# Design review: a minibinder against a PRC-barrel protein

The target is a PRC-barrel domain-containing protein, possibly a single domain of it.

Target sequence: MRTCRELEGQTIYTDELSHSLGAIKDICFLAGGSCGGYVLDGKKKDCAFIPFSAGDKLTDKGLYVSCQKGIEIDTSAPSFFFSKLKKKMIRTPDGETLGVLEDVYFCINSGTIVAYELSDGFFTELSGIRKQLHAAGTLMDVQKEALVLNRT

Starting binder, 93 residues: GRERVRRLTERLVAALRRADPEAMFEVFFAAVNEIPATVTDPAIRAEQWAASRRSPHEAMRVEREGSGPAAPREIRRLLVAAVERVGELALRD

In silico complex, binder last:
């Protein structure tokens, strides 16, 4: 189990040489609700992306991956980025406001999203109350302004 | 009522105790979402939230640092304790 907040700013290393590939700037998710991979900070476009792999290890020092270098981000696949959504309102298909996205919880072995961490939102005084929603089977609507949770 | 919350909590704890190690977090998040849905008191909801967040973060630390068969057992213990706490708080509503 990992979270986007836990991974932000972490260094990615190769497993074999422990060489740094760079720091995580962003996390990409696929429309089906799984992690697609990581965006490196300060890298050229042709080497800025580390694909998600089930064998990746998060340690106190950073994330250890099996790939040797970053690749070009495939912009043709349906995807969303945590940085684009972490300040957005989450709604039901009926339009009910659930809260503001704070974090995403996903399985390290499958990349499957298992929960969203929500807050009361900016316009209500922060009471320290936060909610978690279980996201299994969630349809991610890539609308500009909102993430829509589909419940079965 | 209270009897429905108690039975719900016991069912969810039992499911988590028998879950495969790879499914424990998913079963946990389902459980801690289902129990608070019956609660109306905001102060109780806040305590349930704190319990339901702390345990998976501690379990994630155990998962990261642990090796061998003791880690899944400790993770399950932490997650079960959180579901029990969330259920106990719901009985106070």
């Amino acid at each position: 189990m990992r979270t986007c907040r836990e991974l932000e700013g972490q260094t990615i290393y190769t497993d074999e040489l422990s060489h740094s590939l760079g720091a995580i700037k962003d996390i990409c998710f696929l429309a089906g609700g799984s992690c697609g991979g990581y965006v490196l900070d300060g890298k050229k476009k042709d080497c800025a992306f580390i694909p998600f792999s089930a064998g990746d290890k998060l340690t106190d020092k950073g994330l250890y991956v099996s790939c040797q270098k970053g690749i070009e981000i495939d912009t043709s696949a349906p995807s969303f980025f945590f940085s684009k959504l972490k300040k957005k309102m989450i709604r039901t298909p009926d339009g009910e406001t659930l809260g503001v996205l704070e974090d995403v919880y996903f399985c390290i072995n499958s990349g499957t999203i298992v929960a969203y961490e929500l807050s009361d939102g900016f316009f209500t005084e922060l009471s320290g109350i936060r909610k978690q929603l279980h996201a299994a089977g969630t349809l991610m609507d890539v609308q500009k302004e909102a993430l829509v949770l589909n419940r079965t | 009522g209270r009897e429905r919350v108690r039975r719900l909590t016991e069912r969810l704890v039992a499911a988590l105790r028998r879950a495969d190690p790879e499914a424990m977090f998913e079963v946990f998040f389902a459980a801690v979402n289902e129990i608070p849905a019956t609660v109306t008191d905001p102060a109780i909801r806040a305590e349930q939230w704190a319990a339901s967040r702390r345990s998976p973060h501690e379990a994630m630390r155990v998962e990261r640092e642990g090796s061998g068969p003791a880690a899944p057992r400790e993770i399950r213990r932490l997650l079960v304790a959180a579901v029990e706490r969330v259920g106990e708080l719901a009985l106070r509503d």

The site spans the target's N-terminal residues and a strand surface that includes Y105, V114, A115, E117 and K131 to H134. The binder meets it with helices 2 and 3. All structures and outcomes here come from computational prediction, not from binding measurements. Each variant mutates the current lead, the best binder so far.

## 1. R to K at position 53

R53, on helix 3, forms a salt bridge with target E117. Lysine is predicted to diminish binding, so arginine stays. K53 keeps the bridge but lies near the positive target R130. Arginine's broader, longer head group may suit this mixed-charge patch better.

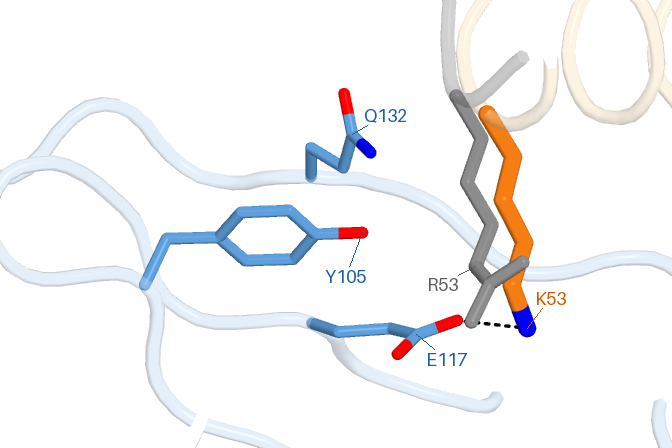
R to K at position 53, with the old side chain gray, the new one orange, and target Y105, E117 and Q132 blue. Each close-up shows one of several predicted models, with close polar atoms joined by dashes; the text follows the consensus of the predictions, so the two can differ.

## 2. H to W at position 57

H57, on helix 3, lies against target Y105 and hydrogen bonds to it. Predicted affinity falls sharply. The binder has no reliable placement, perhaps because the larger ring cannot fit.

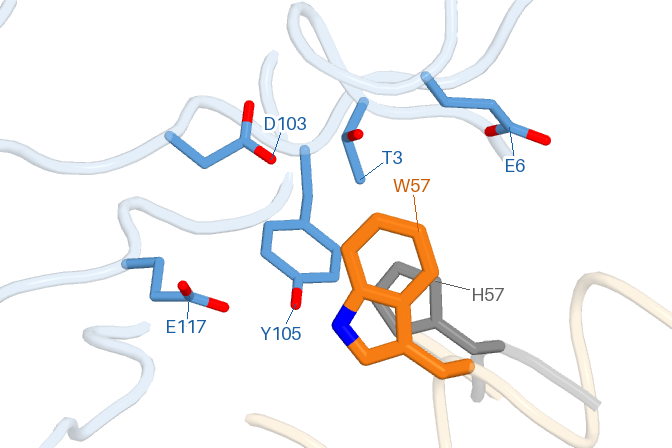
H to W at position 57, with target D103, Y105 and E117.

## 3. F to N at position 29

F29, on helix 2, covers target M1, Y105, V114 and A115. The mutation is predicted to be severely damaging. No dependable binding mode emerges, and a small polar amide probably serves this hydrophobic patch poorly.

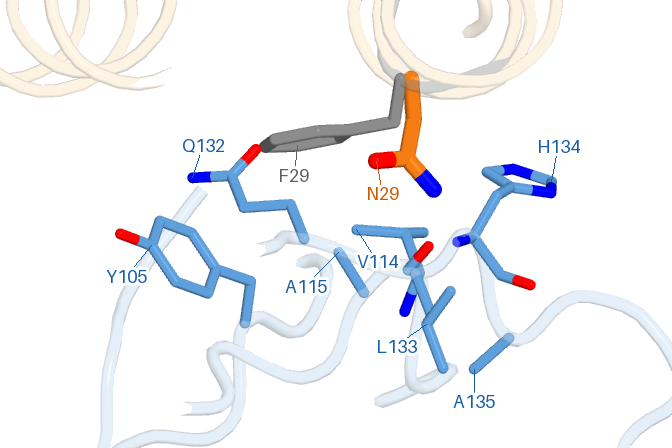
F to N at position 29, overlaid on the earlier pose, with target Y105, V114 and A115.

## 4. P to T at position 72

P72, on helix 4, makes no consistent target contact. Threonine is predicted to boost binding, and this variant becomes the current lead. T72 also stays off the target, suggesting an indirect effect through helix geometry. Binder E26 gains a hydrogen bond to target H134, and binder N33 one to the backbone of target Q132, although F29 and W49 on the binder lose some packing.

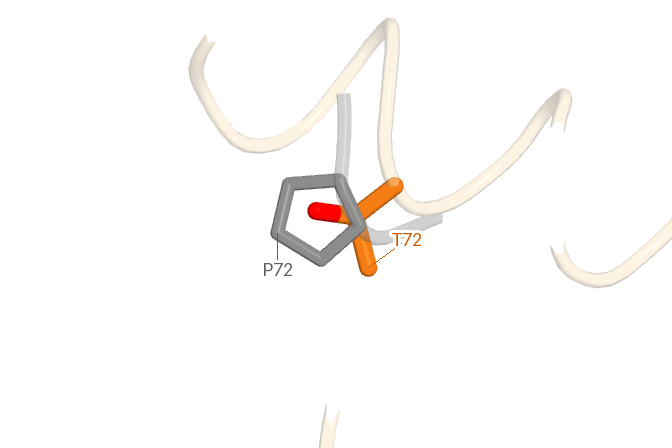
P to T at position 72, with no target residue nearby.

## 5. E to H at position 63 and R to W at position 64

On helix 3, E63 hydrogen bonds to the backbone of target M1, and R64 forms a salt bridge with target E6. Predicted affinity falls steeply, and the binder's position becomes uncertain. Lost polar anchors or added bulk could be responsible, and neither mutation can be singled out.

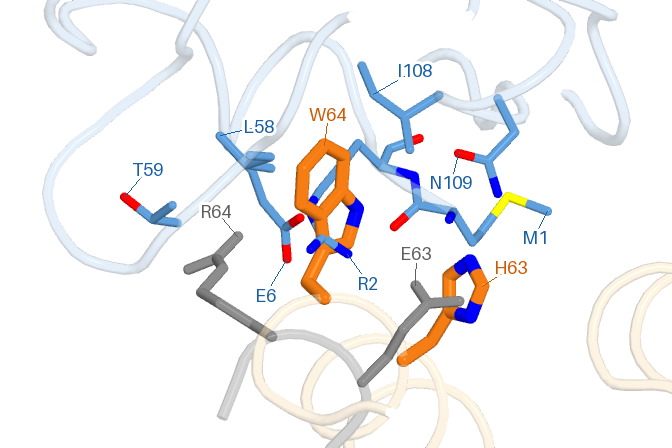
E to H at position 63 and R to W at position 64, overlaid on the earlier pose, with target M1 and E6.

## 6. F to L at position 29 and A to V at position 30

F29 contacts target Y105, V114, A115, Q132 and H134, while neighboring A30 only grazes H134. The pair is predicted to diminish binding greatly. The binder shifts, placing L29 against target A115, F122 and T124 and losing the hydrogen bonds gained in variant 4. Helix 2 may need a flat ring beside a small residue to seat properly.

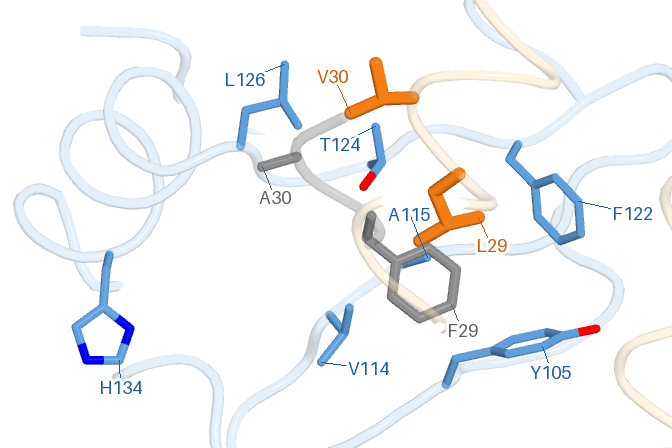
F to L at position 29 and A to V at position 30, with target A115, F122 and L126.

## 7. D to Q at position 93

D93, the binder's last residue, has no lasting contact with the target. Predicted affinity rises, and the mutation joins the current lead. Q93 is likewise unengaged. Binder F29 regains target M1 while binder M60 leaves target Y105, which does not clearly explain the gain.

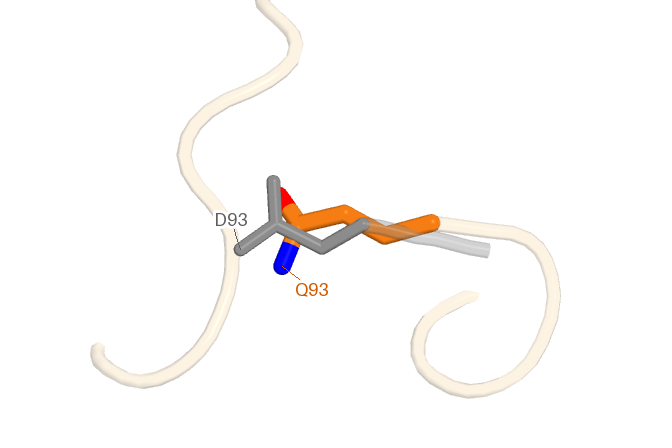
D to Q at position 93, with no target residue nearby.

## 8. M to W at position 60

M60, on helix 3, nestles against target M1, R2 and T3. Tryptophan is predicted to be highly damaging. No credible complex results, possibly because a rigid ring cannot mold itself to the target's N-terminus as methionine does.

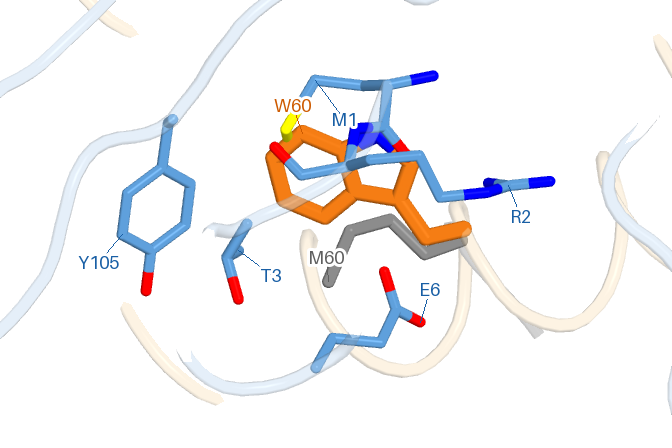
M to W at position 60, overlaid on the earlier pose, with target M1, R2 and T3.

## 9. W to H at position 49

W49, on helix 3, rests on target K131. With histidine, predicted affinity falls. H49 hydrogen bonds to target E117 and touches target D120 to F122, but these contacts apparently cannot replace a broad aromatic face.

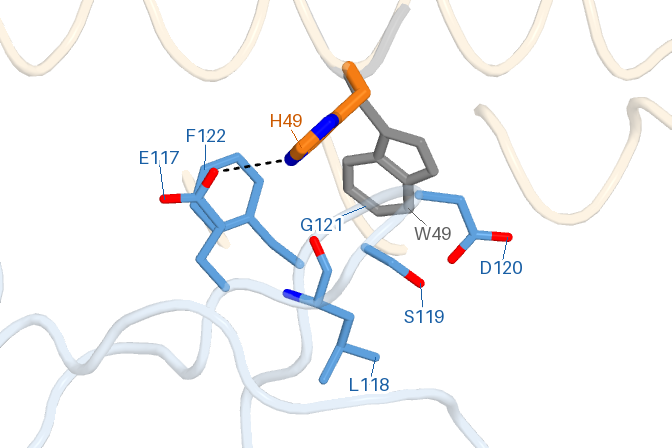
W to H at position 49, the old binder overlaid on the new pose, with target E117 and F122.

## 10. P to V at position 36 and P to E at position 69

Neither P36 on helix 2 nor P69 on helix 4 steadily touches the target. Together the mutations are predicted to diminish binding strongly. The new residues stay off the interface, yet binder E26 loses target H134 and binder F29 loses target Y105. A change in the binder's shape is one possible cause.

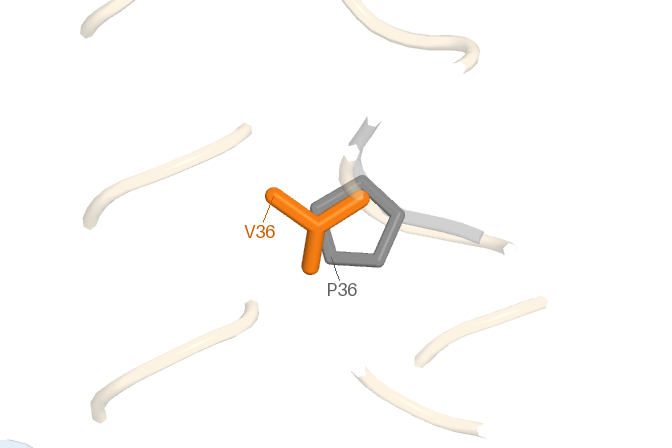
P to V at position 36, the old binder overlaid on the new pose, with no target residue nearby.

## 11. A to N at position 30

In the current lead, A30 sits against target H134. Predicted affinity falls a long way. N30 makes no stable contact, and binder N33 loses both its packing and its hydrogen bond with target H134. This close approach probably needs a very small side chain.

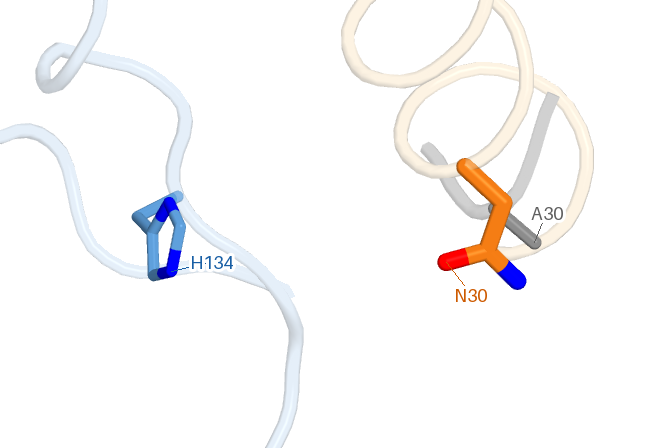
A to N at position 30, with target H134.

## 12. R to V at position 53

R53 pairs with target E117 and lies along target Q132 and the like-charged R130. Valine is predicted to be very damaging. V53 reaches only target R130. Since lysine keeps the salt bridge and costs less, a long, positive side chain appears important.

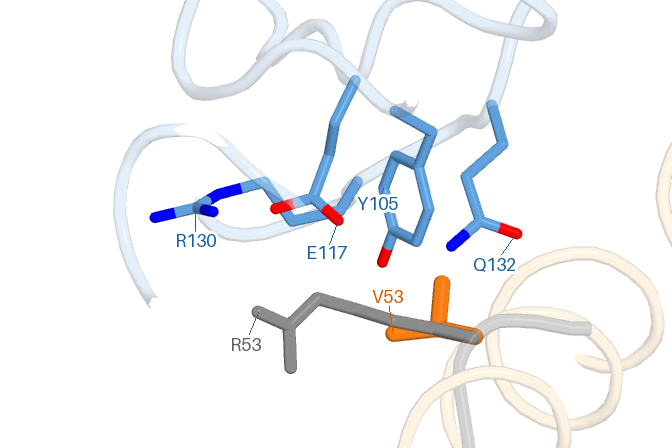
R to V at position 53, with target E117, R130 and Q132.

## 13. M to Q at position 60

M60 contacts the target's first three residues. Glutamine is predicted to diminish binding sharply, leaving the binding mode unresolved. It resembles methionine in length, so the likely problem is its polarity.

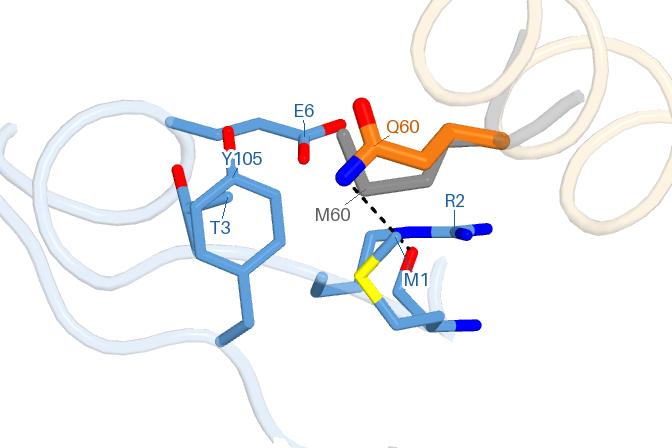
M to Q at position 60, with target M1, R2 and T3.

## 14. W to Y at position 49

W49 leans on target K131. Tyrosine is predicted to be tolerated, with no clear change, and the current lead keeps tryptophan. Y49 covers target I129 and K131, suggesting that another large aromatic can do the same job.

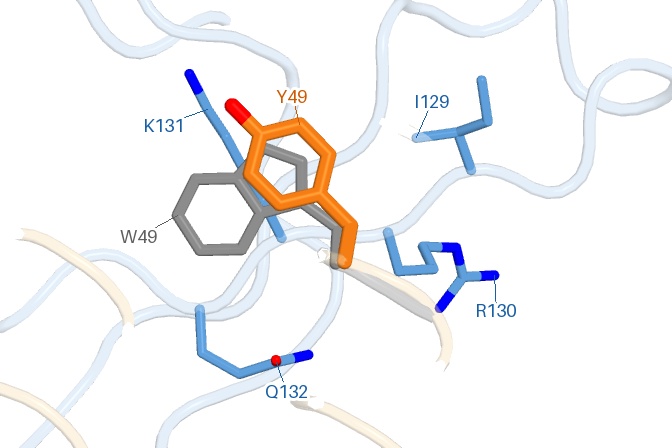
W to Y at position 49, with target I129 and K131.

## 15. P to V at position 36 and A to V at position 51

P36 and the helix 3 residue A51 both lack persistent target contacts. The combination is predicted to be advantageous and becomes the current lead. Neither valine engages the target, but binder W49, S52 and R53 gain contacts with target Q132, while binder E26 releases target H134. The helices may settle differently. V36 also appears in variant 10, so its partner mutation seems to matter, though neither valine is tested alone.

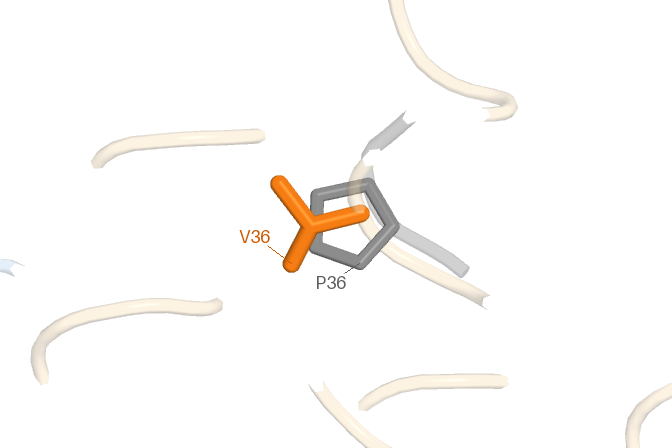
P to V at position 36, with no target residue nearby.

## 16. W to R at position 49

W49 now spans target I129, K131 and Q132. Predicted affinity falls heavily. R49 forms a salt bridge with target E117 and hydrogen bonds to the backbone of target L118 and S119, as the binder slides toward target F122 and L126. As with histidine, new polar contacts seem a poor trade for broad aromatic packing.

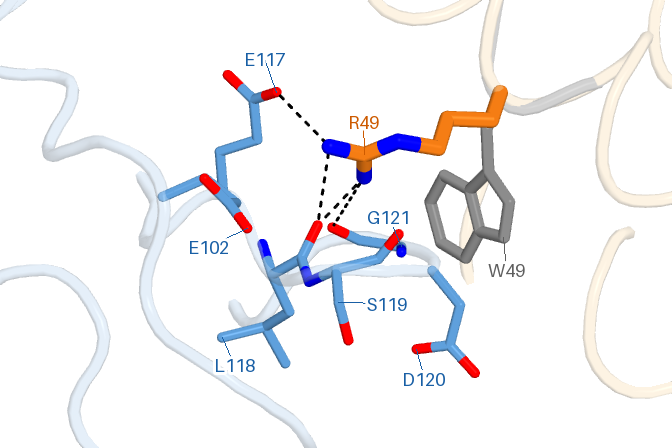
W to R at position 49, the old binder overlaid on the new pose, with target E117, L118 and S119.

## 17. S to A at position 52 and S to G at position 67

S52, on helix 3, hydrogen bonds to target Q132, while the loop residue S67 has no regular target partner. This variant is predicted to be severely damaging. The binder moves toward target F122, and helix 2 loses contacts with target Q132 and H134. Either the missing hydroxyl at position 52 or a looser loop could contribute.

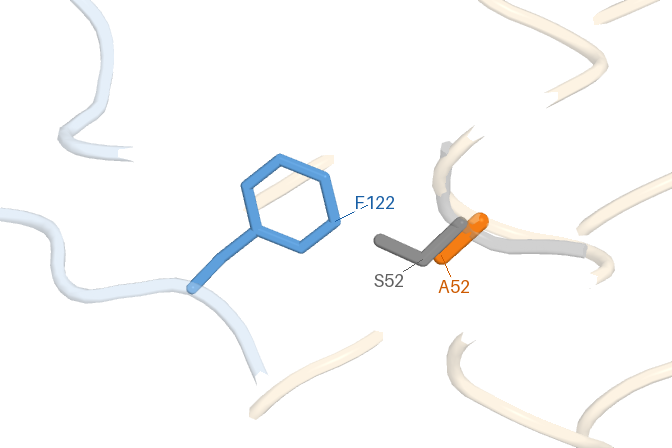
S to A at position 52, the old binder overlaid on the new pose, with target F122.

## 18. E to K at position 26 and R to L at position 53

E26, on helix 2, touches target V114, and R53 engages target E117, R130 and Q132. The mutations are predicted to diminish binding greatly, and no trustworthy arrangement is found. Losing the salt bridge would fit variant 12, but the charge reversal may also play a part.

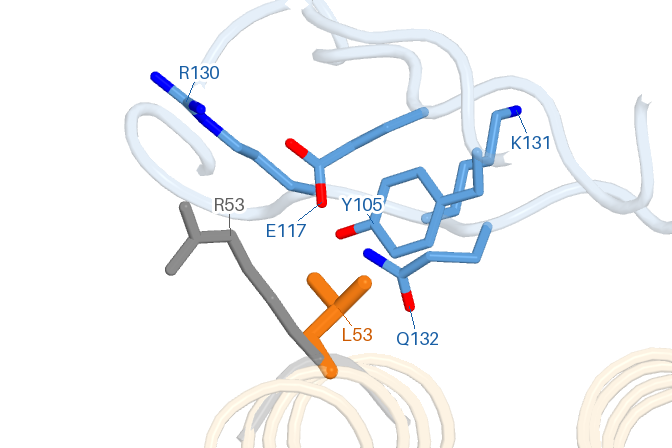
R to L at position 53, overlaid on the earlier pose, with target E117, R130 and Q132.

## The resulting design and the target's preferences

Variant 15 is the best overall, with predicted binding far better than at the start. It carries P to V at position 36, A to V at position 51, P to T at position 72 and D to Q at position 93.

Final sequence: GRERVRRLTERLVAALRRADPEAMFEVFFAAVNEIVATVTDPAIRAEQWAVSRRSPHEAMRVEREGSGPAATREIRRLLVAAVERVGELALRQ

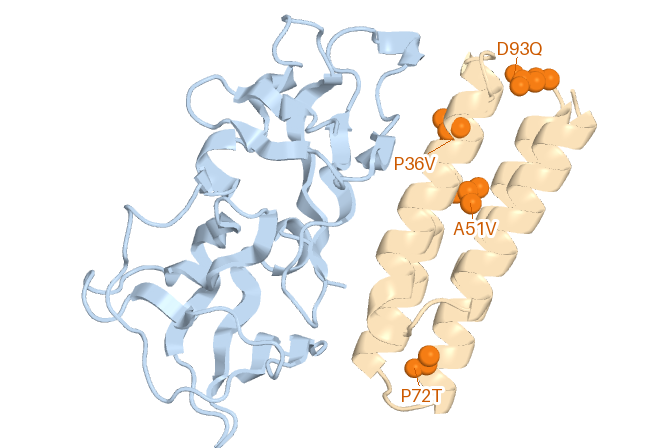
The final complex, with the target pale blue, the binder pale orange and the mutated side chains as orange spheres.

The predictions favor keeping the contact residues and tuning the scaffold around them, since no retained mutation steadily touches the target. On helix 2, they favor an aromatic at 29 over target Y105, V114 and A115, and a small residue at 30 beside target H134. Binder N33, never mutated, adds hydrogen bonds to the target backbone.

On helix 3, they favor a large aromatic at 49, arginine at 53 for target E117, a compact ring at 57 and a flexible hydrophobic chain at 60. Binder S52, E63 and R64 also look worth keeping, though that evidence comes from paired mutations. The changes they disfavor are extra bulk at 30, 57 or 60, strongly polar replacements at 29, 49 or 60, and mutations that draw the binder from target Q132 and H134 toward F122.